# Reading a nanobody interface one mutation at a time

The target is a winged helix-turn-helix domain-containing protein from Rhodobacterales.

Target sequence: MGRPSGTGKLAAHVGFFRELVAQDPDITLYELRDALSDSEGVTVHHSAIAGLLRRLGFTHKKSRWWPPSDDVRR

Starting nanobody, numbered sequentially along the chain: QVQLVESGGGLVQAGGSLRLSCGASGTTSRIGTMGWYRQASGKQRELVASIYGSRVTRYADSVKGRFTISRDNAKNTVYLQMNSLKPEDTAVYYCKAVETWFYDYDDYWGQGTQVTVSS

Every structure and binding outcome here is a prediction, with no experimental measurement behind it.

## CDR2 and the target's acidic helix

Round 1 makes the mutation Y52R. In the starting design, our first reference, the binder's Y52 rests against target D34, A35 and D38 and hydrogen-bonds to D38. Carrying Y52R, the binder is predicted to bind less well than the reference. No reliable pose emerges, but the result suggests that a positive charge near these aspartates cannot replace the ring's fit.

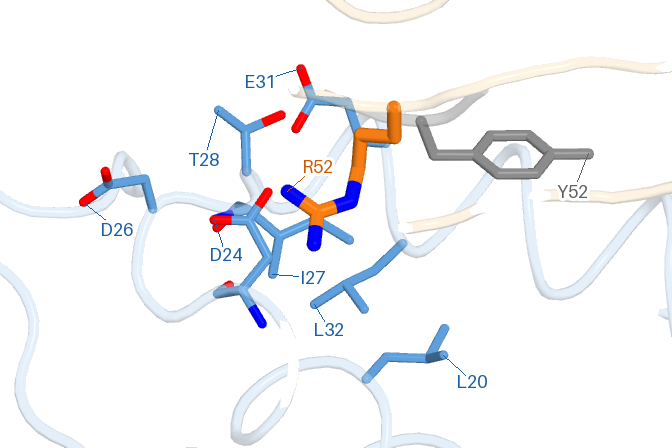
Y52R overlaid on the earlier pose, with the old side chain gray, the new one orange and target residues, including D24, I27 and E31, blue. The close-ups each come from a single predicted structure, whose polar contacts are dashed; the description keeps to bonds found in a majority of the models.

Round 2 tries Y52L+R58S, replacing the same tyrosine along with an arginine that hydrogen-bonds to target S39. The pair hurts predicted binding, and the binder's placement is uncertain. Leucine has no hydroxyl and serine has little reach, so either could be responsible.

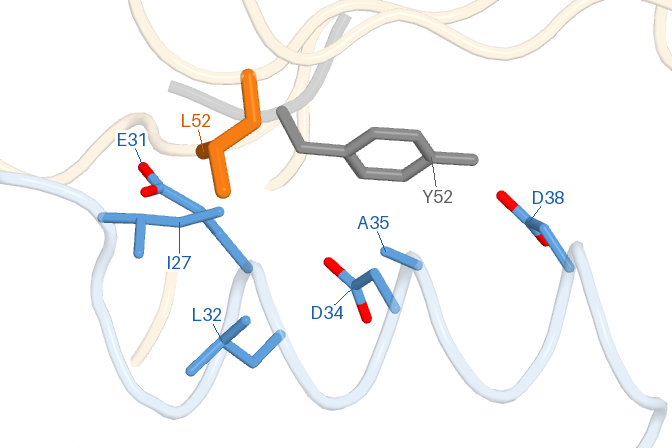
Y52L overlaid on the earlier pose, near target D34, A35 and D38.

## CDR3 beside target Y30

Round 3 tests T100S, trimming a methyl group from a threonine that leans on target Y30. Modelled engagement of the target strengthens. S100 keeps the Y30 contact and adds a hydrogen bond to target R33, perhaps because the unbranched side chain can aim its hydroxyl more freely. This variant becomes the reference.

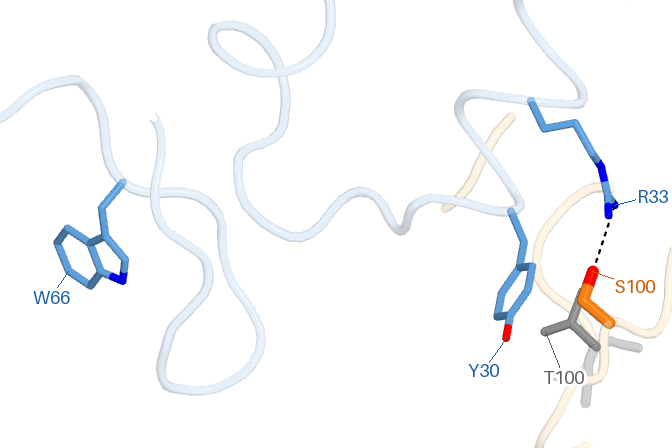
T100S with target Y30, R33 and W66.

## CDR1 and CDR2 near target E31, D34 and D38

Round 4 combines G32S+S50W. The binder's G32 only grazes target E31, and its S50 is just within reach of target D38. By prediction, this variant may well bind far less tightly than the reference. It has no dependable pose. Tryptophan may be too large for the space, though its effect cannot be separated from that of G32S.

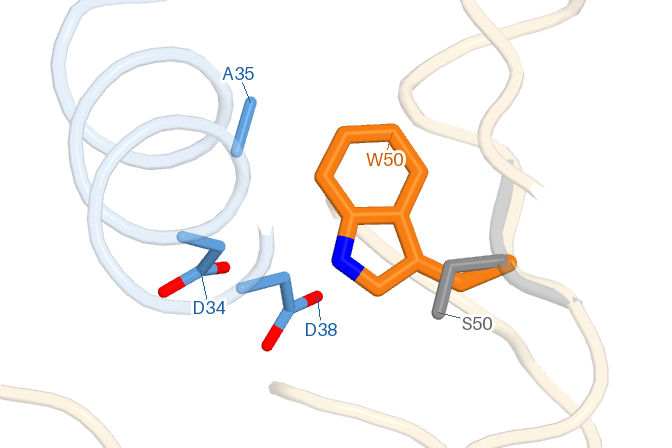
S50W overlaid on the earlier pose, beside target D34, A35 and D38.

Round 5, T33N+S50Y, changes that serine together with T33, which sits against target D34 and hydrogen-bonds to it. With both mutations, the binder is greatly impaired in computed binding. Its contacts are unresolved, so a disturbed D34 bond and crowding near D38 are both plausible causes.

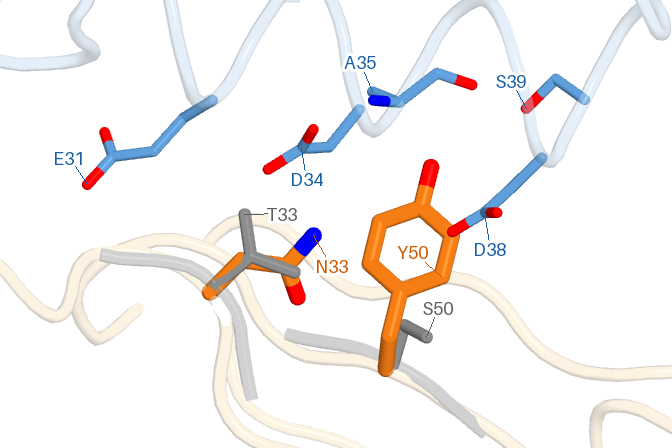
T33N+S50Y overlaid on the earlier pose, near target E31, D34 and D38.

Round 6 uses G32K to put a long, charged side chain on the glycine that brushes target E31. The mutation hurts predicted binding. The binder adopts a different pose, with K32 touching target F16, S39 and E40 and forming a salt bridge to E40. That bridge apparently does not make up for leaving the earlier arrangement.

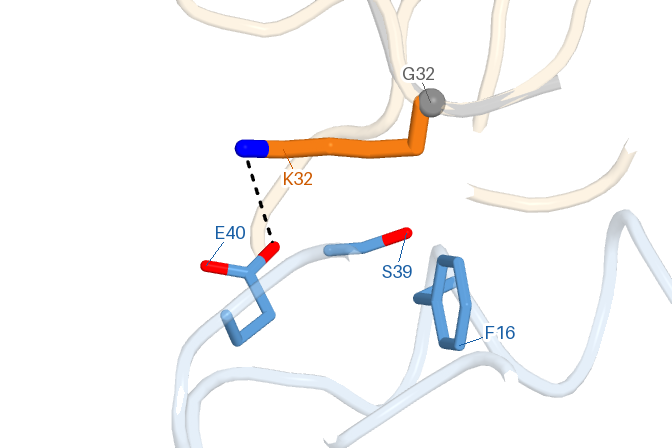
G32K with target F16, S39 and E40, the old binder overlaid on the new pose.

## The target's loops and the Y30 patch

Round 7 introduces R55K+Y103D. The binder's R55 touches target D24 but lies near the like-charged target R64, while Y103 has no consistent partner. Predicted engagement intensifies. K55 keeps the D24 contact without the close approach to R64, D103 hydrogen-bonds to target H45, and the binder's F102 regains a backbone hydrogen bond to target Y30 seen in the starting design. Less repulsion, the added bonds or both could explain the gain. The pair joins T100S in the reference.

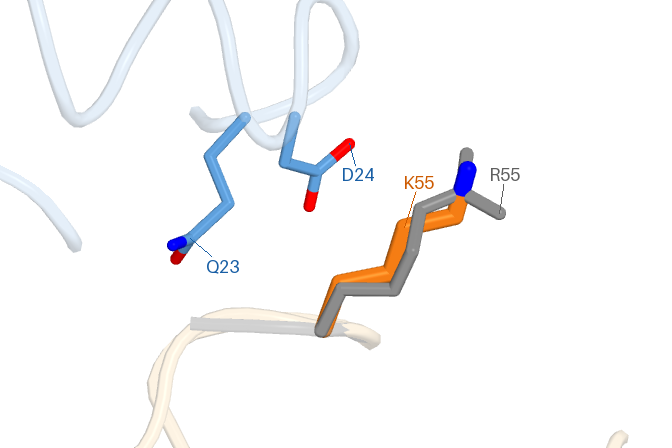
R55K beside target Q23 and D24.

Round 8 makes S100Y, replacing the serine that touches target Y30 and bonds to R33. The prediction is that this variant may well bind less tightly than the reference. Y100 contacts target Y30 and D34, hydrogen-bonding to D34 and to the Y30 backbone, and the binder's S54 gains a backbone bond to target D24. However, the R33 bond disappears, as does a backbone bond from the binder's F102 to target H46. Those losses seem to outweigh the additions.

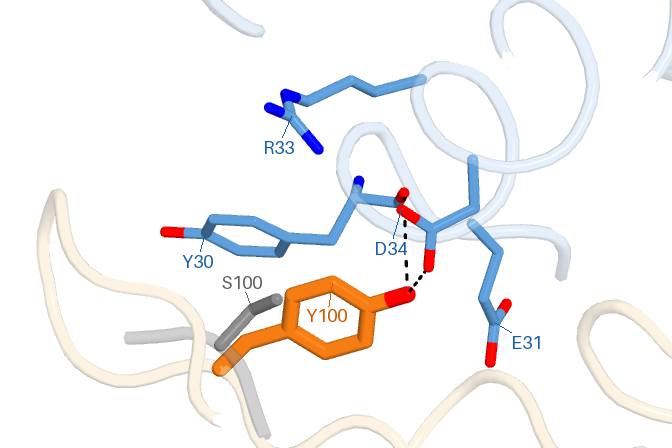
S100Y among target Y30, E31, R33 and D34.

## Small side chains facing the acidic helix

Round 9 tests S50Y alone, at the serine that lightly touches target D38. Carrying it, the binder is expected to bind far more weakly than the reference. No trustworthy pose is found. Since this mutation is damaging without T33N, the light contact at position 50 may mark a gap too narrow for a ring.

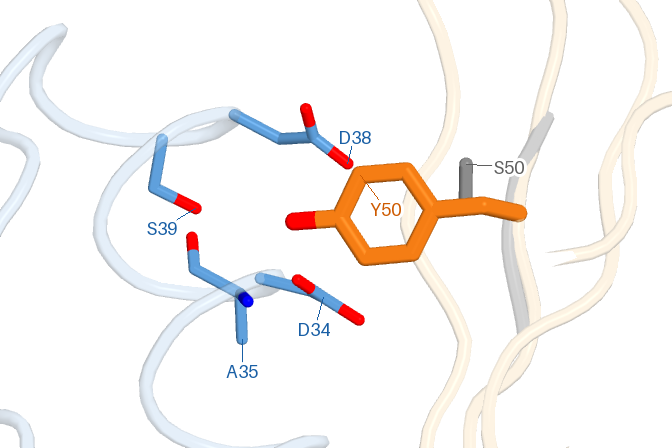
S50Y overlaid on the earlier pose, near target D34, D38 and S39.

Round 10 makes T33H, at the threonine that contacts and hydrogen-bonds to target D34. The mutation badly hurts modelled binding, and the new contacts are uncertain. Histidine can form hydrogen bonds too, but its larger ring probably cannot put a donor where the threonine hydroxyl sits.

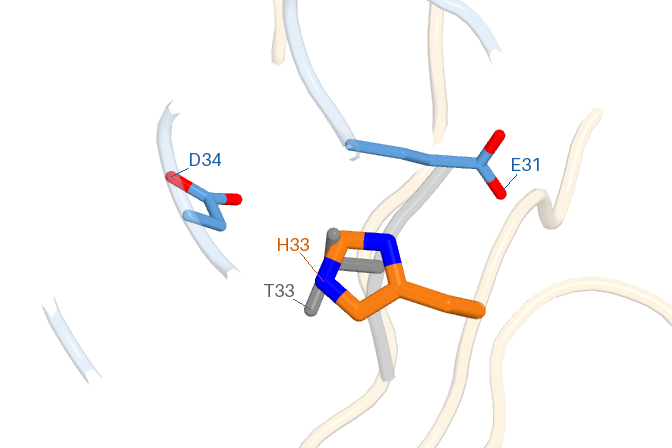
T33H with target E31 and D34.

Round 11 tries G53N, at a glycine whose backbone hydrogen-bonds to target E31. Predicted engagement wanes sharply, leaving no convincing pose. Glycine permits close approaches and backbone angles that other residues disfavor, and the E31 bond may depend on that freedom.

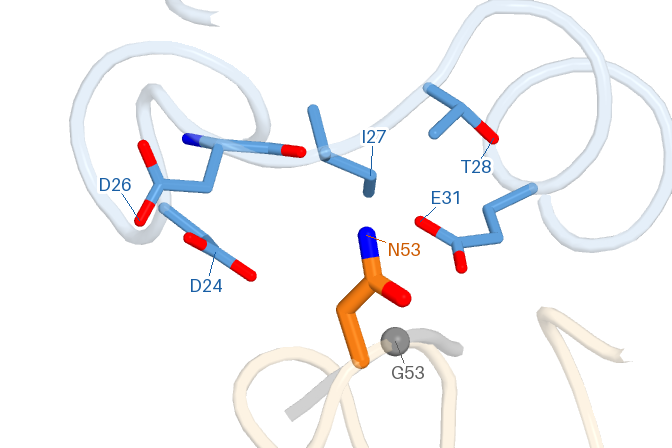
G53N overlaid on the earlier pose, near target I27, T28 and E31.

## CDR3 at target H45 and R33

Round 12, D103L, swaps the aspartate that bonds to target H45 for a nonpolar residue of similar shape. This variant may well bind far less tightly than the reference, according to the prediction. L103 hardly reaches H45, and the binder's F102 loses its backbone bond to target H46. The aspartate therefore seems both to supply a bond and to position its neighbor.

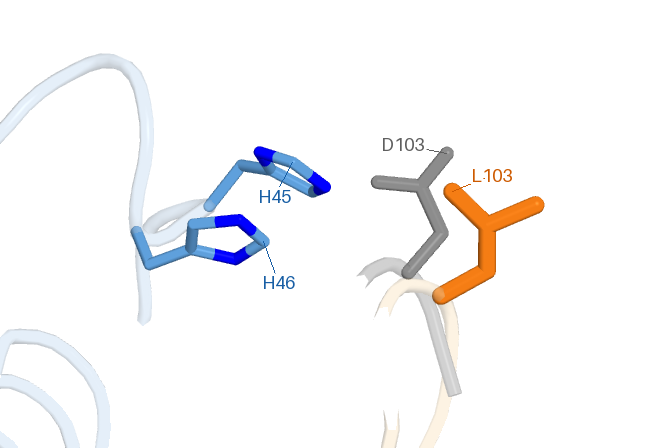
D103L beside target H45 and H46.

Round 13 makes Y105N, at a tyrosine lying against target R33. With this mutation, the binder falls behind the reference in predicted binding. N105 finds no lasting contact, and the binder's S100 loses its bond to R33. Aromatic rings often stack with arginine, so Y105 may hold R33 where the serine can reach it.

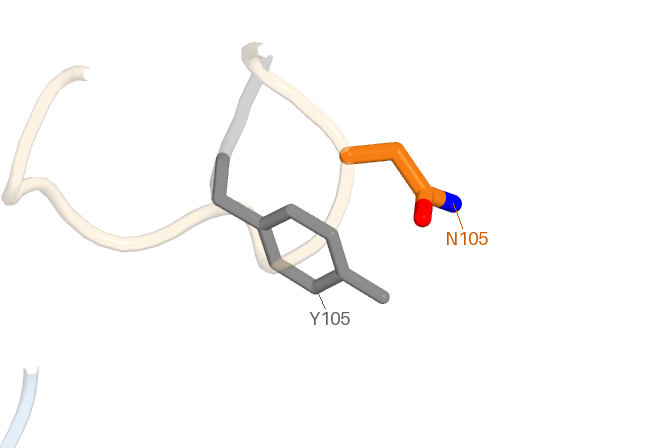
Y105N, with the old binder overlaid on the new pose and no target residue close enough to draw.

## Aromatic and nonpolar side chains in CDR2 and CDR3

Round 14 applies Y52R to the current reference, where Y52 still covers target D34, A35 and D38 and bonds to D38. The mutation severely hurts computed binding, and the complex cannot be placed reliably. The gains made elsewhere evidently do not make this tyrosine dispensable.

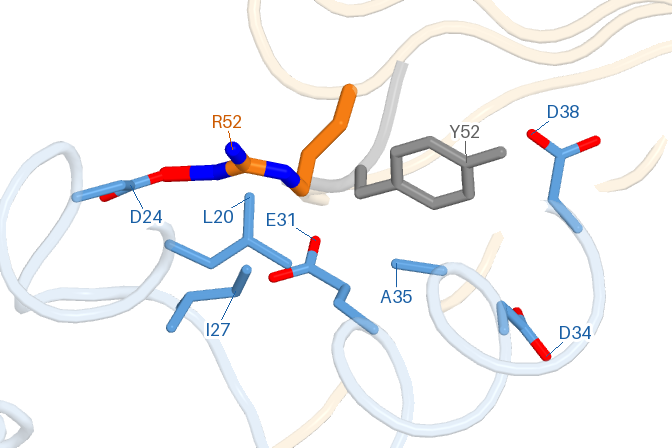
Y52R with nearby target residues, including E31, D34, A35 and D38.

Round 15 tests F102A, at a residue whose backbone hydrogen-bonds to target Y30 and H46. Modelled engagement drops steeply. A102 only skims those two residues. Alanine has the same backbone groups, so the phenyl ring probably helps hold the loop in a shape that lets them bond.

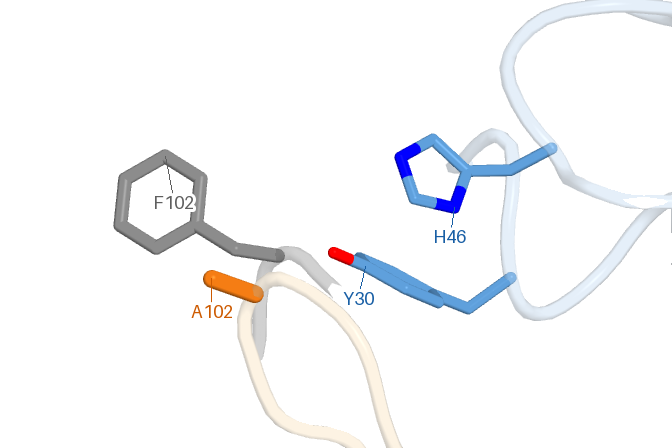
F102A with target Y30 and H46.

Round 16 makes V56Y, enlarging a valine nestled against target L20, Q23 and I27. On its own, the mutation may well leave predicted binding far weaker than the reference's. No clear pose results. This largely nonpolar patch likely has room for a compact side chain and too little for tyrosine.

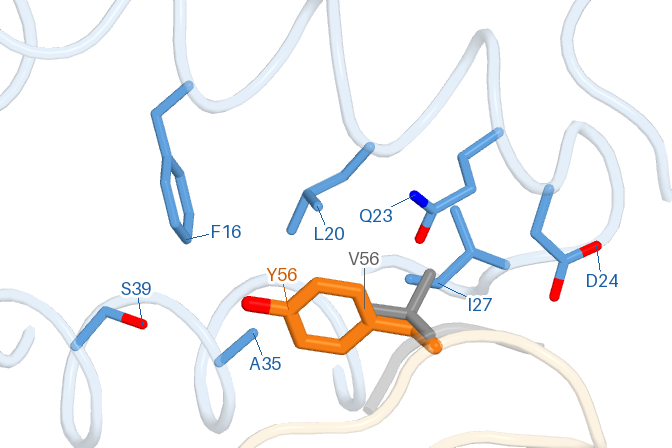
V56Y overlaid on the earlier pose, near target L20, Q23 and I27.

## Along the target helix from E31 to S39

Round 17 combines Y52K+G53H, changing the ring that lies over target D34, A35 and D38 and the glycine that bonds to E31. Carrying both, the binder is heavily impaired in predicted binding. Its position is unresolved and neither mutation is isolated, although the result agrees with earlier substitutions at each site.

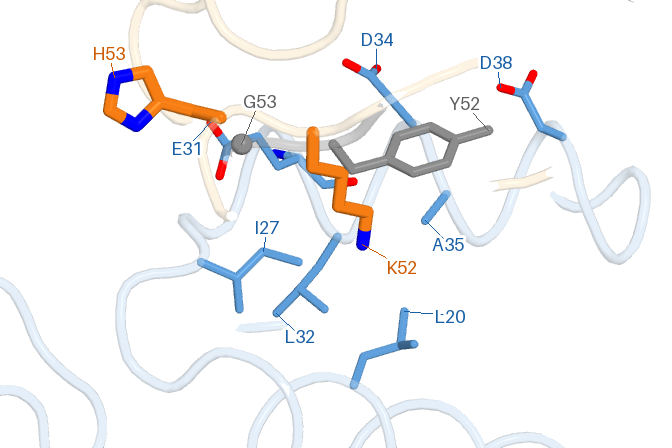
Y52K+G53H overlaid on the earlier pose, near target E31, D34, A35 and D38.

Round 18 tries S50V+R58H. S50 just brushes target D38, while R58 rests on D38 and S39, hydrogen-bonding to S39 and the D38 backbone. The pair greatly hurts modelled binding and yields no reliable pose. Histidine may be too short to reproduce the arginine's bonds, and valine may be too bulky or nonpolar beside D38.

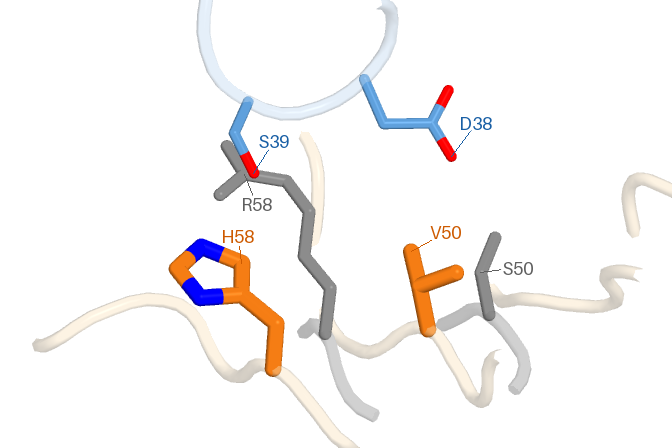
S50V+R58H with target D38 and S39.

Round 19 makes G53A+Y105H, altering the glycine bonded to target E31 and the tyrosine against target R33. Predicted engagement falls far below the reference's, and the contacts cannot be assigned. Even a methyl group may be too much at position 53, but the smaller ring at 105 could also contribute.

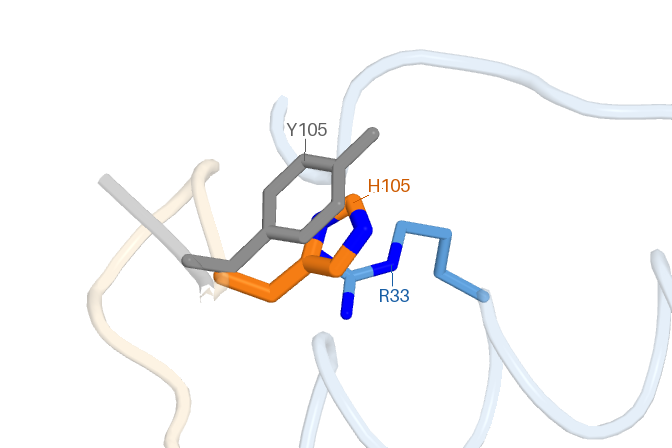
Y105H overlaid on the earlier pose, beside target R33.

## What this target wants from a binder

The highest-ranked design is the round 7 variant, carrying R55K+T100S+Y103D. It is predicted to bind far better than the start, with moderate confidence in its modelled interface.

Final sequence: QVQLVESGGGLVQAGGSLRLSCGASGTTSRIGTMGWYRQASGKQRELVASIYGSKVTRYADSVKGRFTISRDNAKNTVYLQMNSLKPEDTAVYYCKAVESWFDDYDDYWGQGTQVTVSS

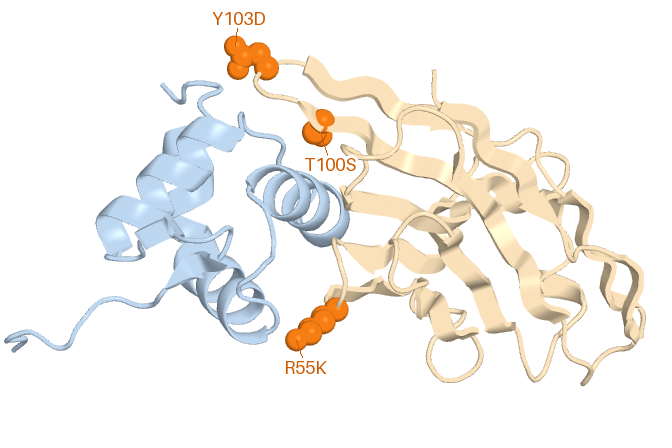
The whole final complex, with the target pale blue, the binder pale orange and the side chains that differ from the start as orange spheres.

Along the target's acidic helix, the predictions favor well-fitted hydrogen-bonding groups: the binder's T33 at D34, Y52 across D34, A35 and D38, and R58 reaching D38 and S39, though R58 is only ever changed alongside another residue. They also favor keeping the binder's G32, S50 and G53 small, with compact V56 against target L20 and I27.

In CDR3, the preferred arrangement has a small hydroxyl at 100 and an aromatic ring at 105 sharing target R33. F102 presents its backbone to target Y30 and H46, and polar D103 bonds to H45. Back in CDR2, K55 suits target D24, although its benefit is not separated from that of D103.

The predictions argue against adding bulk at the small positions, trading Y52 for a positive charge, stripping the rings from 102 or 105, and making 103 nonpolar. They favor new contacts that leave the existing pose and its hydrogen bonds intact.